The target was S-adenosylmethionine decarboxylase from bacteria.

Target sequence: MKIHDQYIDLAPTIIRKRLVIEGISSETFTKESMNKYMIELSKLMNMTIVSEPSFNFDIKYGLSSYMCWKESGMHIYTWEKNNDRPNFFSIDIYTCKDFDVSNIIKFTSNSFSIEELTWKY

Starting binder: SVSERQLRSVMRQLARSGERDGGFRFVRQMFGSKAERRFRRAYRRAKPKSMRAFIRLFAREVRELN

All structures and binding effects here are predictions; no binder was made or assayed.

## Mutant 1: R25Y

Arg25, in the binder's second helix, lay against target Phe57, hydrogen-bonded to the target's Ile59 backbone and formed a salt bridge with its Glu80. With tyrosine there, the binder was predicted to bind more weakly. Tyr25 merely rested on Glu80, suggesting that a ring could not replace arginine's charge and reach. The starting design remained the template.

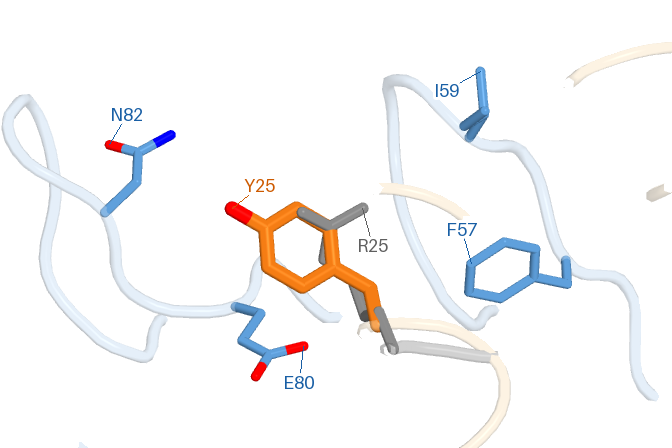
R25Y, with the old side chain in gray, the new one in orange, and target Phe57, Ile59 and Glu80 in blue. The close-ups each come from a single predicted structure, whose polar contacts are dashed; the description keeps to bonds found in a majority of the models.

## Mutant 2: Q6E/M30F

Gln6, in the binder's first helix, grazed target Phe55, while Met30, in the second, leaned on target Lys31. Predicted binding was about the same, and the template stayed. Glu6 formed a salt bridge with Lys31, and Phe30 touched target Lys31, Phe57 and Leu63. The added contacts either mattered little or were offset by a cost.

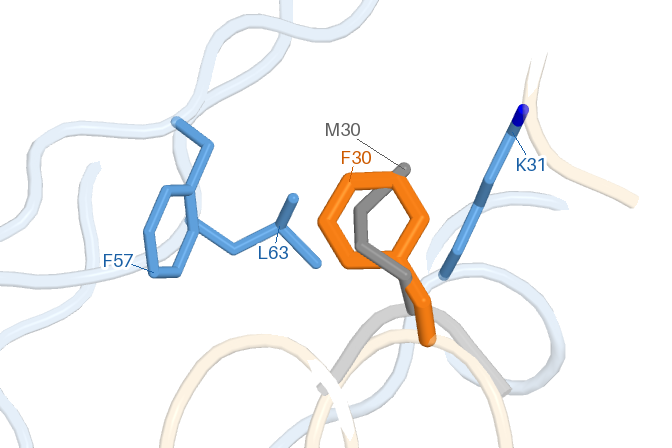
M30F beside target Lys31, Phe57 and Leu63.

## Mutant 3: S3T/Q6E

Binder Ser3, in the opening loop, had no steady partner, and Gln6 only brushed target Phe55. This pair was predicted to bind more tightly and became the template. Glu6 paired with target Lys31, which Thr3 touched lightly, while binder Val10 and Met30 gained contact with target Phe57 and Leu63, respectively. The salt bridge was a plausible contributor, although neither swap was tried alone.

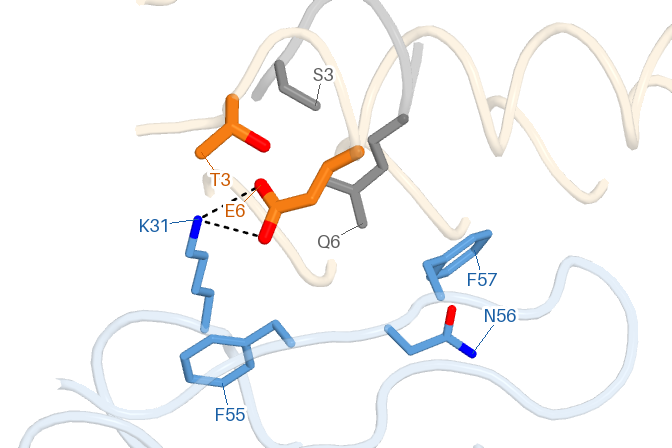
S3T/Q6E near target Lys31, Phe55, Asn56 and Phe57.

## Mutant 4: E6W/R28V

Both original residues formed salt bridges: Glu6 with target Lys31, and Arg28, in the second helix, with target Glu80. The mutant was predicted to bind far more weakly. Trp6 spread over target Phe55, Asn56, Phe57 and Leu63, Val28 met target Thr28, and binder Ser1 lost its backbone hydrogen bond to Lys31. Extra packing apparently could not repay the lost polar contacts.

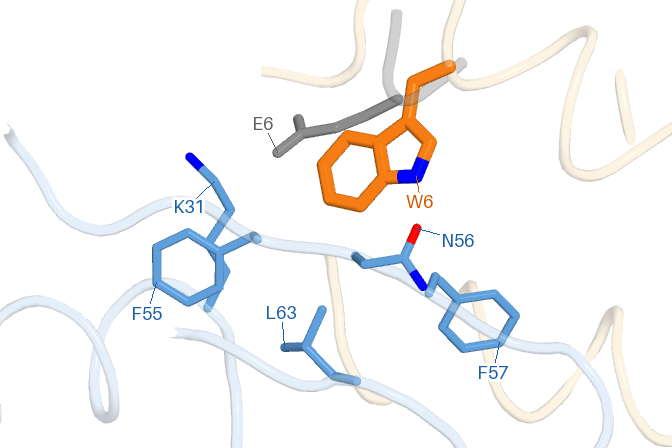
E6W with target Lys31, Phe55, Asn56, Phe57 and Leu63.

## Mutant 5: E6R/R28L

Here the same partners of target Lys31 and Glu80 became arginine and leucine, and the result was predicted to bind more weakly. Arg6 hydrogen-bonded to the target's Phe55 backbone and lay against its Asn56, while Leu28 only skimmed the surface. Losing the salt bridges and the Ser1 bond again probably outweighed these gains.

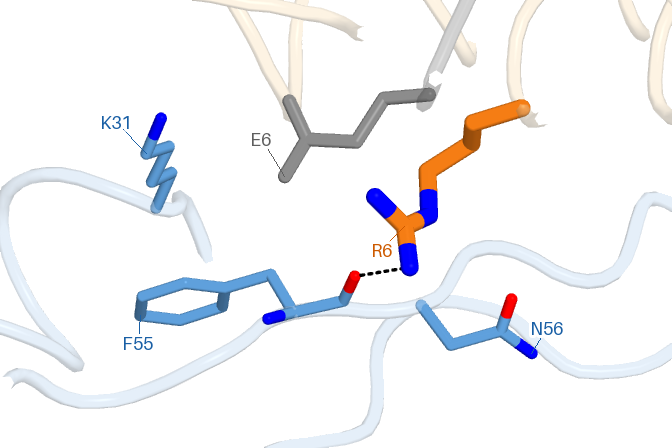
E6R near target Lys31, Phe55 and Asn56.

## Mutant 6: V2A/E6D

Binder Val2, in the opening loop, lightly touched target Lys31, the partner of Glu6. With both side chains shortened, the binder was predicted to bind much more weakly. Neither new residue held a steady contact, and hydrogen bonds from Ser1 to target Lys31 and from Gln13 to target Phe57 disappeared. Aspartate kept the charge but may have lacked the reach, though V2A could also have contributed.

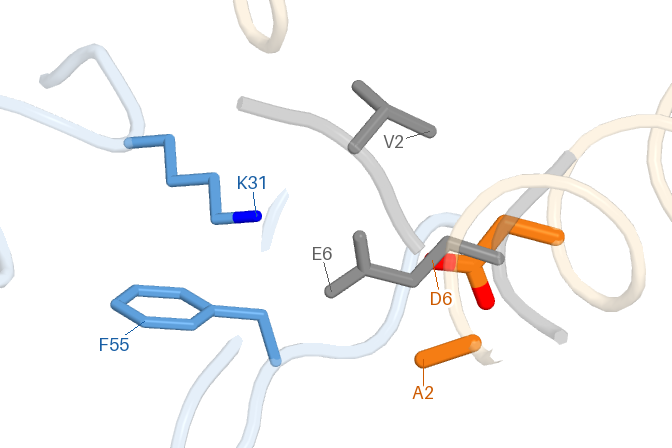
V2A/E6D with target Lys31 and Phe55.

## Mutant 7: V10F

Val10, in the binder's first helix, rested on target Phe57. Swapping in phenylalanine left predicted binding essentially unchanged, so the template was kept. The larger side chain reached both Phe57 and target Ile59, but binder Arg25 lost its contact with Phe57 and its salt bridge to target Glu80. Gain and loss may have cancelled.

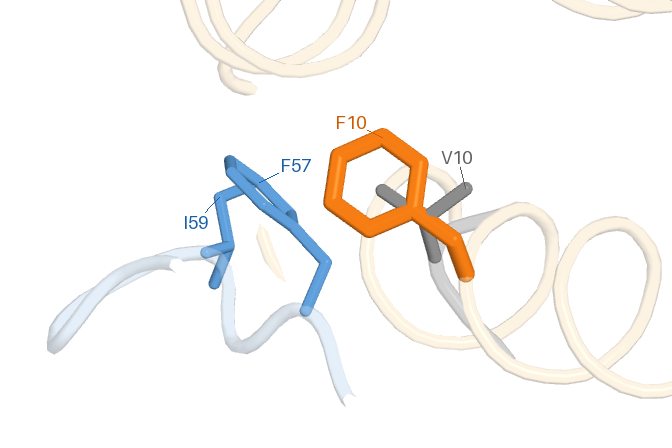
V10F beside target Phe57 and Ile59.

## Mutant 8: V10F/F31Q

The swap of Val10, which touched target Phe57, was now joined by one at binder Phe31, a second-helix residue with no steady target contact. The combination was predicted to bind more tightly and was carried forward. Phe10 again covered target Phe57 and Ile59, but this time Arg25 kept its salt bridge, and binder Gln29 gained a hydrogen bond to target Glu80. Comparison with mutant 7 implicated F31Q, presumably acting indirectly, since Gln31 also lacked a steady partner.

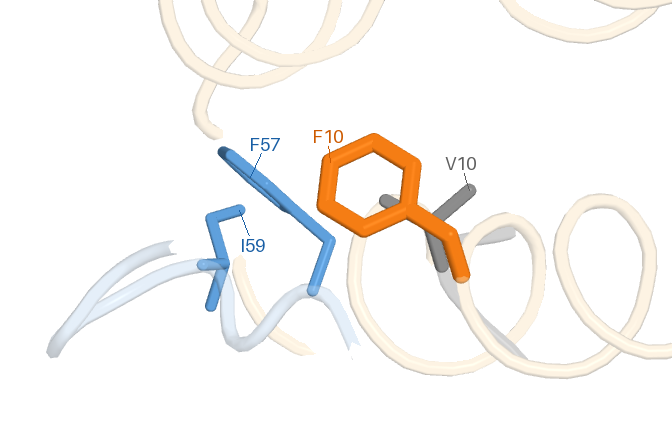
The V10F swap of this pair, with target Phe57 and Ile59.

## Mutant 9: M30F

In the new template, binder Met30 still leaned on target Lys31. Changed alone to phenylalanine, it gave a mutant predicted to bind more weakly. The ring touched target Lys31, Phe55, Phe57 and Leu63, while binder Gln13 no longer packed against target Ile59. Bulk here may have disturbed the fit elsewhere.

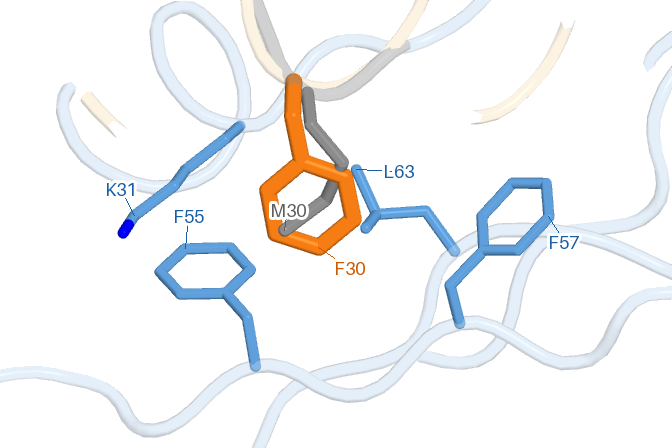
M30F among target Lys31, Phe55, Phe57 and Leu63.

## Mutant 10: E19K/F26H

Glu19, in a binder loop, grazed target Ile59, and Phe26, in the second helix, lay against target Phe57. This mutant was predicted to bind far more weakly. Lys19 had no steady contact, whereas His26 still met Phe57, so the contacts explained little. A smaller, more polar ring may have suited that hydrophobic patch poorly, but the charge reversal could not be excluded.

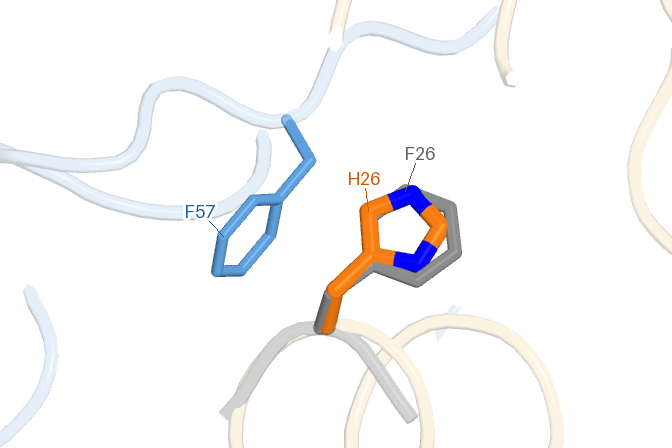
F26H next to target Phe57.

## Mutant 11: Q29A

Gln29, in the binder's second helix, touched target Thr28 and Phe57, hydrogen-bonded to target Glu80 and shared a backbone-to-backbone hydrogen bond with target Lys31. With alanine in its place, the binder was predicted to bind more tightly, making this the new template. Ala29 retained the backbone bond and the Phe57 contact, and binder Arg25 returned to Phe57. The small side chain probably left its neighbors room to settle.

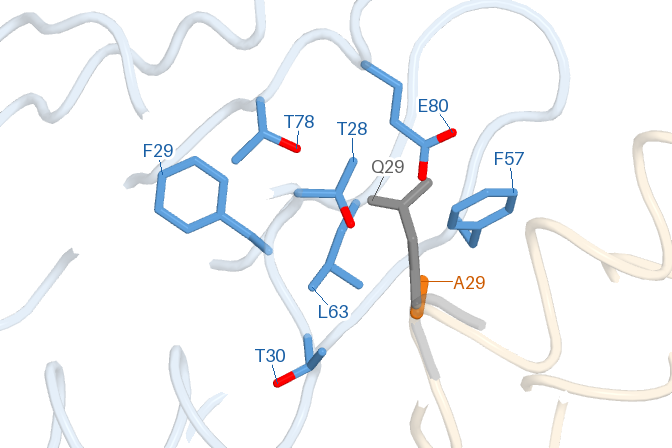
Q29A with nearby target residues, including Thr28, Phe57, Leu63 and Glu80.

## Mutant 12: L14N/M30L

Leu14, in the binder's first helix, brushed target Ile59, while Met30 rested on target Lys31. After both swaps, the design was predicted to bind more weakly. Asn14 still brushed Ile59, and Leu30 added contacts with target Phe57 and Leu63. The contacts did not explain the decline; either branching at position 30 or polarity at 14 could have been responsible.

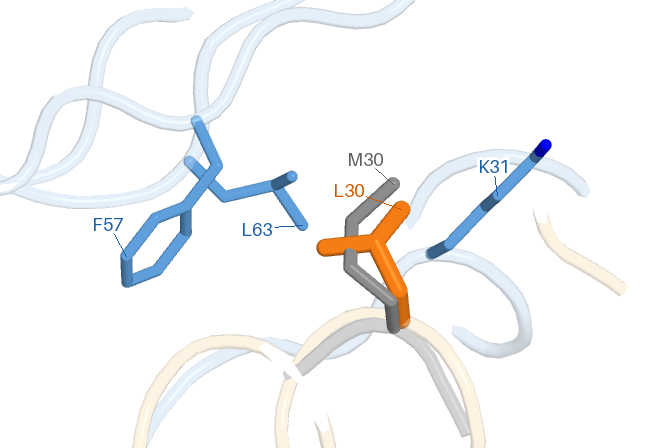
M30L beside target Lys31, Phe57 and Leu63.

## Mutant 13: Q13V/S17M

In the binder's first helix, Gln13 hydrogen-bonded to the target backbone at Phe57 and Ile59 and lay against Ile59, which Ser17 also grazed. The double swap was predicted to bind much more weakly. Neither replacement kept a steady contact, and the binder shifted on the target. Valine's side chain cannot form hydrogen bonds, so an anchor was probably lost, although the effect of Met17 was not separated.

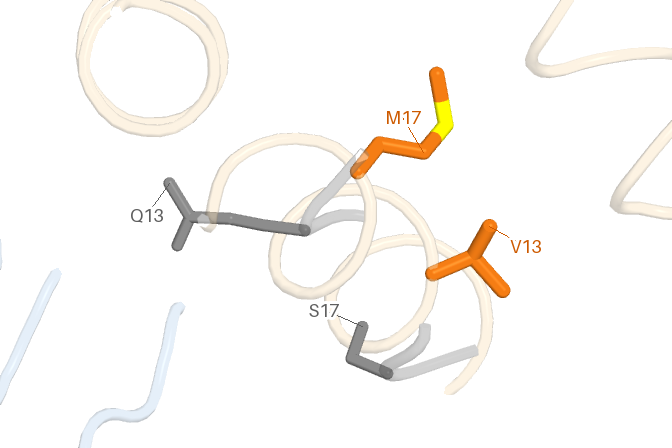
Q13V/S17M, with the old binder laid onto the new pose and no target residue near enough to draw.

## Mutant 14: F10Y

Binder Phe10 sat against target Phe57 and Ile59. Adding a hydroxyl produced a mutant predicted to bind more weakly. Tyr10 touched the same residues, so the contacts offered no explanation. One possibility was the cost of partly burying a polar group against nonpolar side chains.

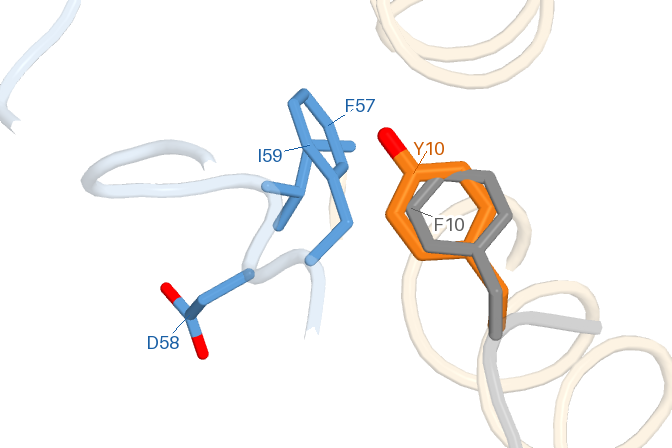
F10Y near target Phe57, Asp58 and Ile59.

## Mutant 15: R25S

Binder Arg25 linked the target's Phe57 ring, Ile59 backbone and Glu80 carboxylate. The serine version was predicted to bind more weakly. Ser25 made a hydrogen bond to Glu80 but nothing else. As with tyrosine, a neutral contact seemed a poor substitute for arginine's combined interactions.

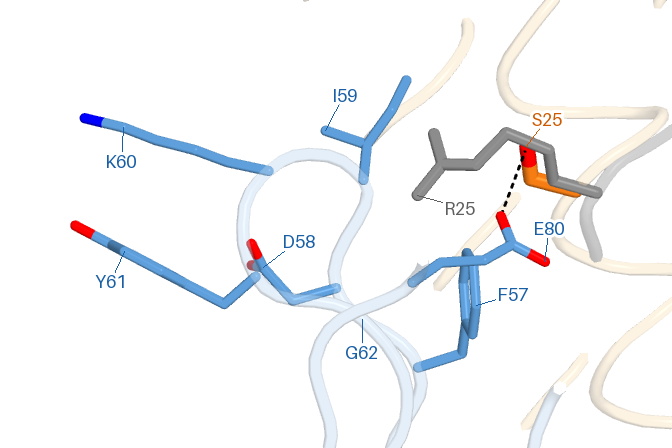
R25S with the target stretch from Phe57 to Gly62, and Glu80.

## Mutant 16: R25L/R28Q

Both binder arginines formed salt bridges with target Glu80, and Arg25 also engaged target Phe57 and Ile59. Without them, the binder was predicted to bind far more weakly. Leu25 kept only the Phe57 contact, and Gln28 skimmed target Thr28 and Thr30. The drop exceeded those for single swaps at position 25, consistent with Glu80 favoring both positive partners.

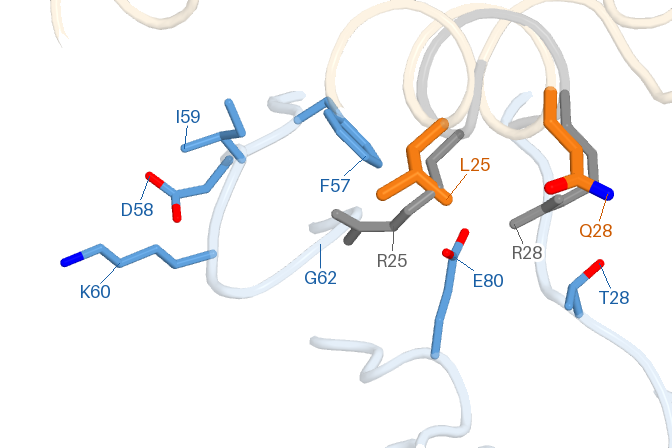
R25L/R28Q near target Thr28, Phe57, Ile59 and Glu80.

## Mutant 17: F10V/M30F

Binder Phe10 covered target Phe57 and Ile59, and Met30 touched target Lys31. Restoring valine at the first site and placing phenylalanine at the second gave a design predicted to bind much more weakly. It could not be placed reliably on the target, so no new contacts could be assigned. Reduced packing at position 10 may have compounded the penalty seen for M30F alone.

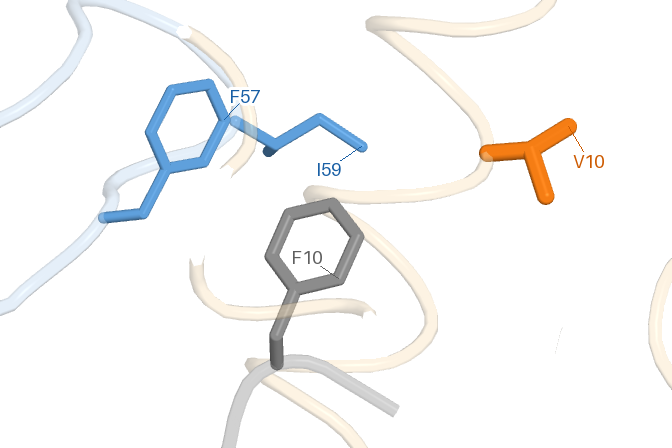
F10V with target Phe57 and Ile59, the mutant laid onto the template's pose.

## The final design

The best design was mutant 11, carrying S3T/Q6E/V10F/Q29A/F31Q. It was predicted to bind far more tightly than the starting binder, through a confidently modelled interface.

Final sequence: SVTERELRSFMRQLARSGERDGGFRFVRAMQGSKAERRFRRAYRRAKPKSMRAFIRLFAREVRELN

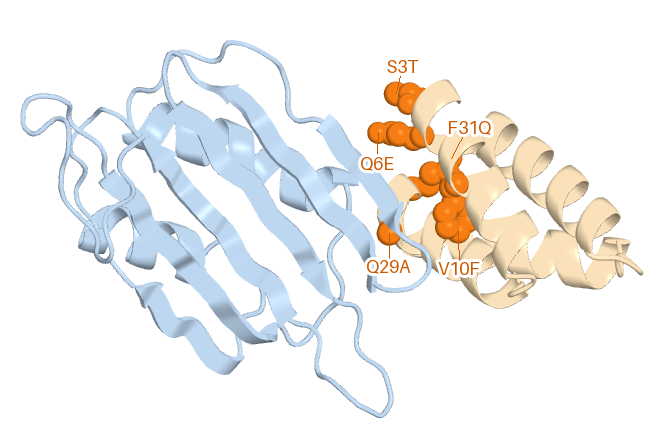
The final complex, with the target in pale blue, the binder in pale orange and side chains that differ from the start as orange spheres.

The predictions favored a nonpolar cover over the target's Phe57 and Ile59: phenylalanine at binder position 10 against both, with Phe26 and a small alanine at 29 against Phe57. Phe10 paid off only alongside glutamine at binder position 31. Polar anchors surrounded this patch. Binder Gln13 hydrogen-bonded to the target backbone, Arg25 and Arg28 paired with target Glu80, and Glu6 paired with target Lys31, which was also held by the backbones of binder Ser1 and Ala29 and by the flexible Met30.

Single swaps argued against tyrosine at position 10, neutral residues at 25 and phenylalanine at 30. Paired swaps argued, less directly, against replacing binder Glu6, Gln13, Phe26 or Arg28. Overall, the predictions favored matched charges, preserved backbone hydrogen bonds and side chains sized to their sites over simply touching more of the target.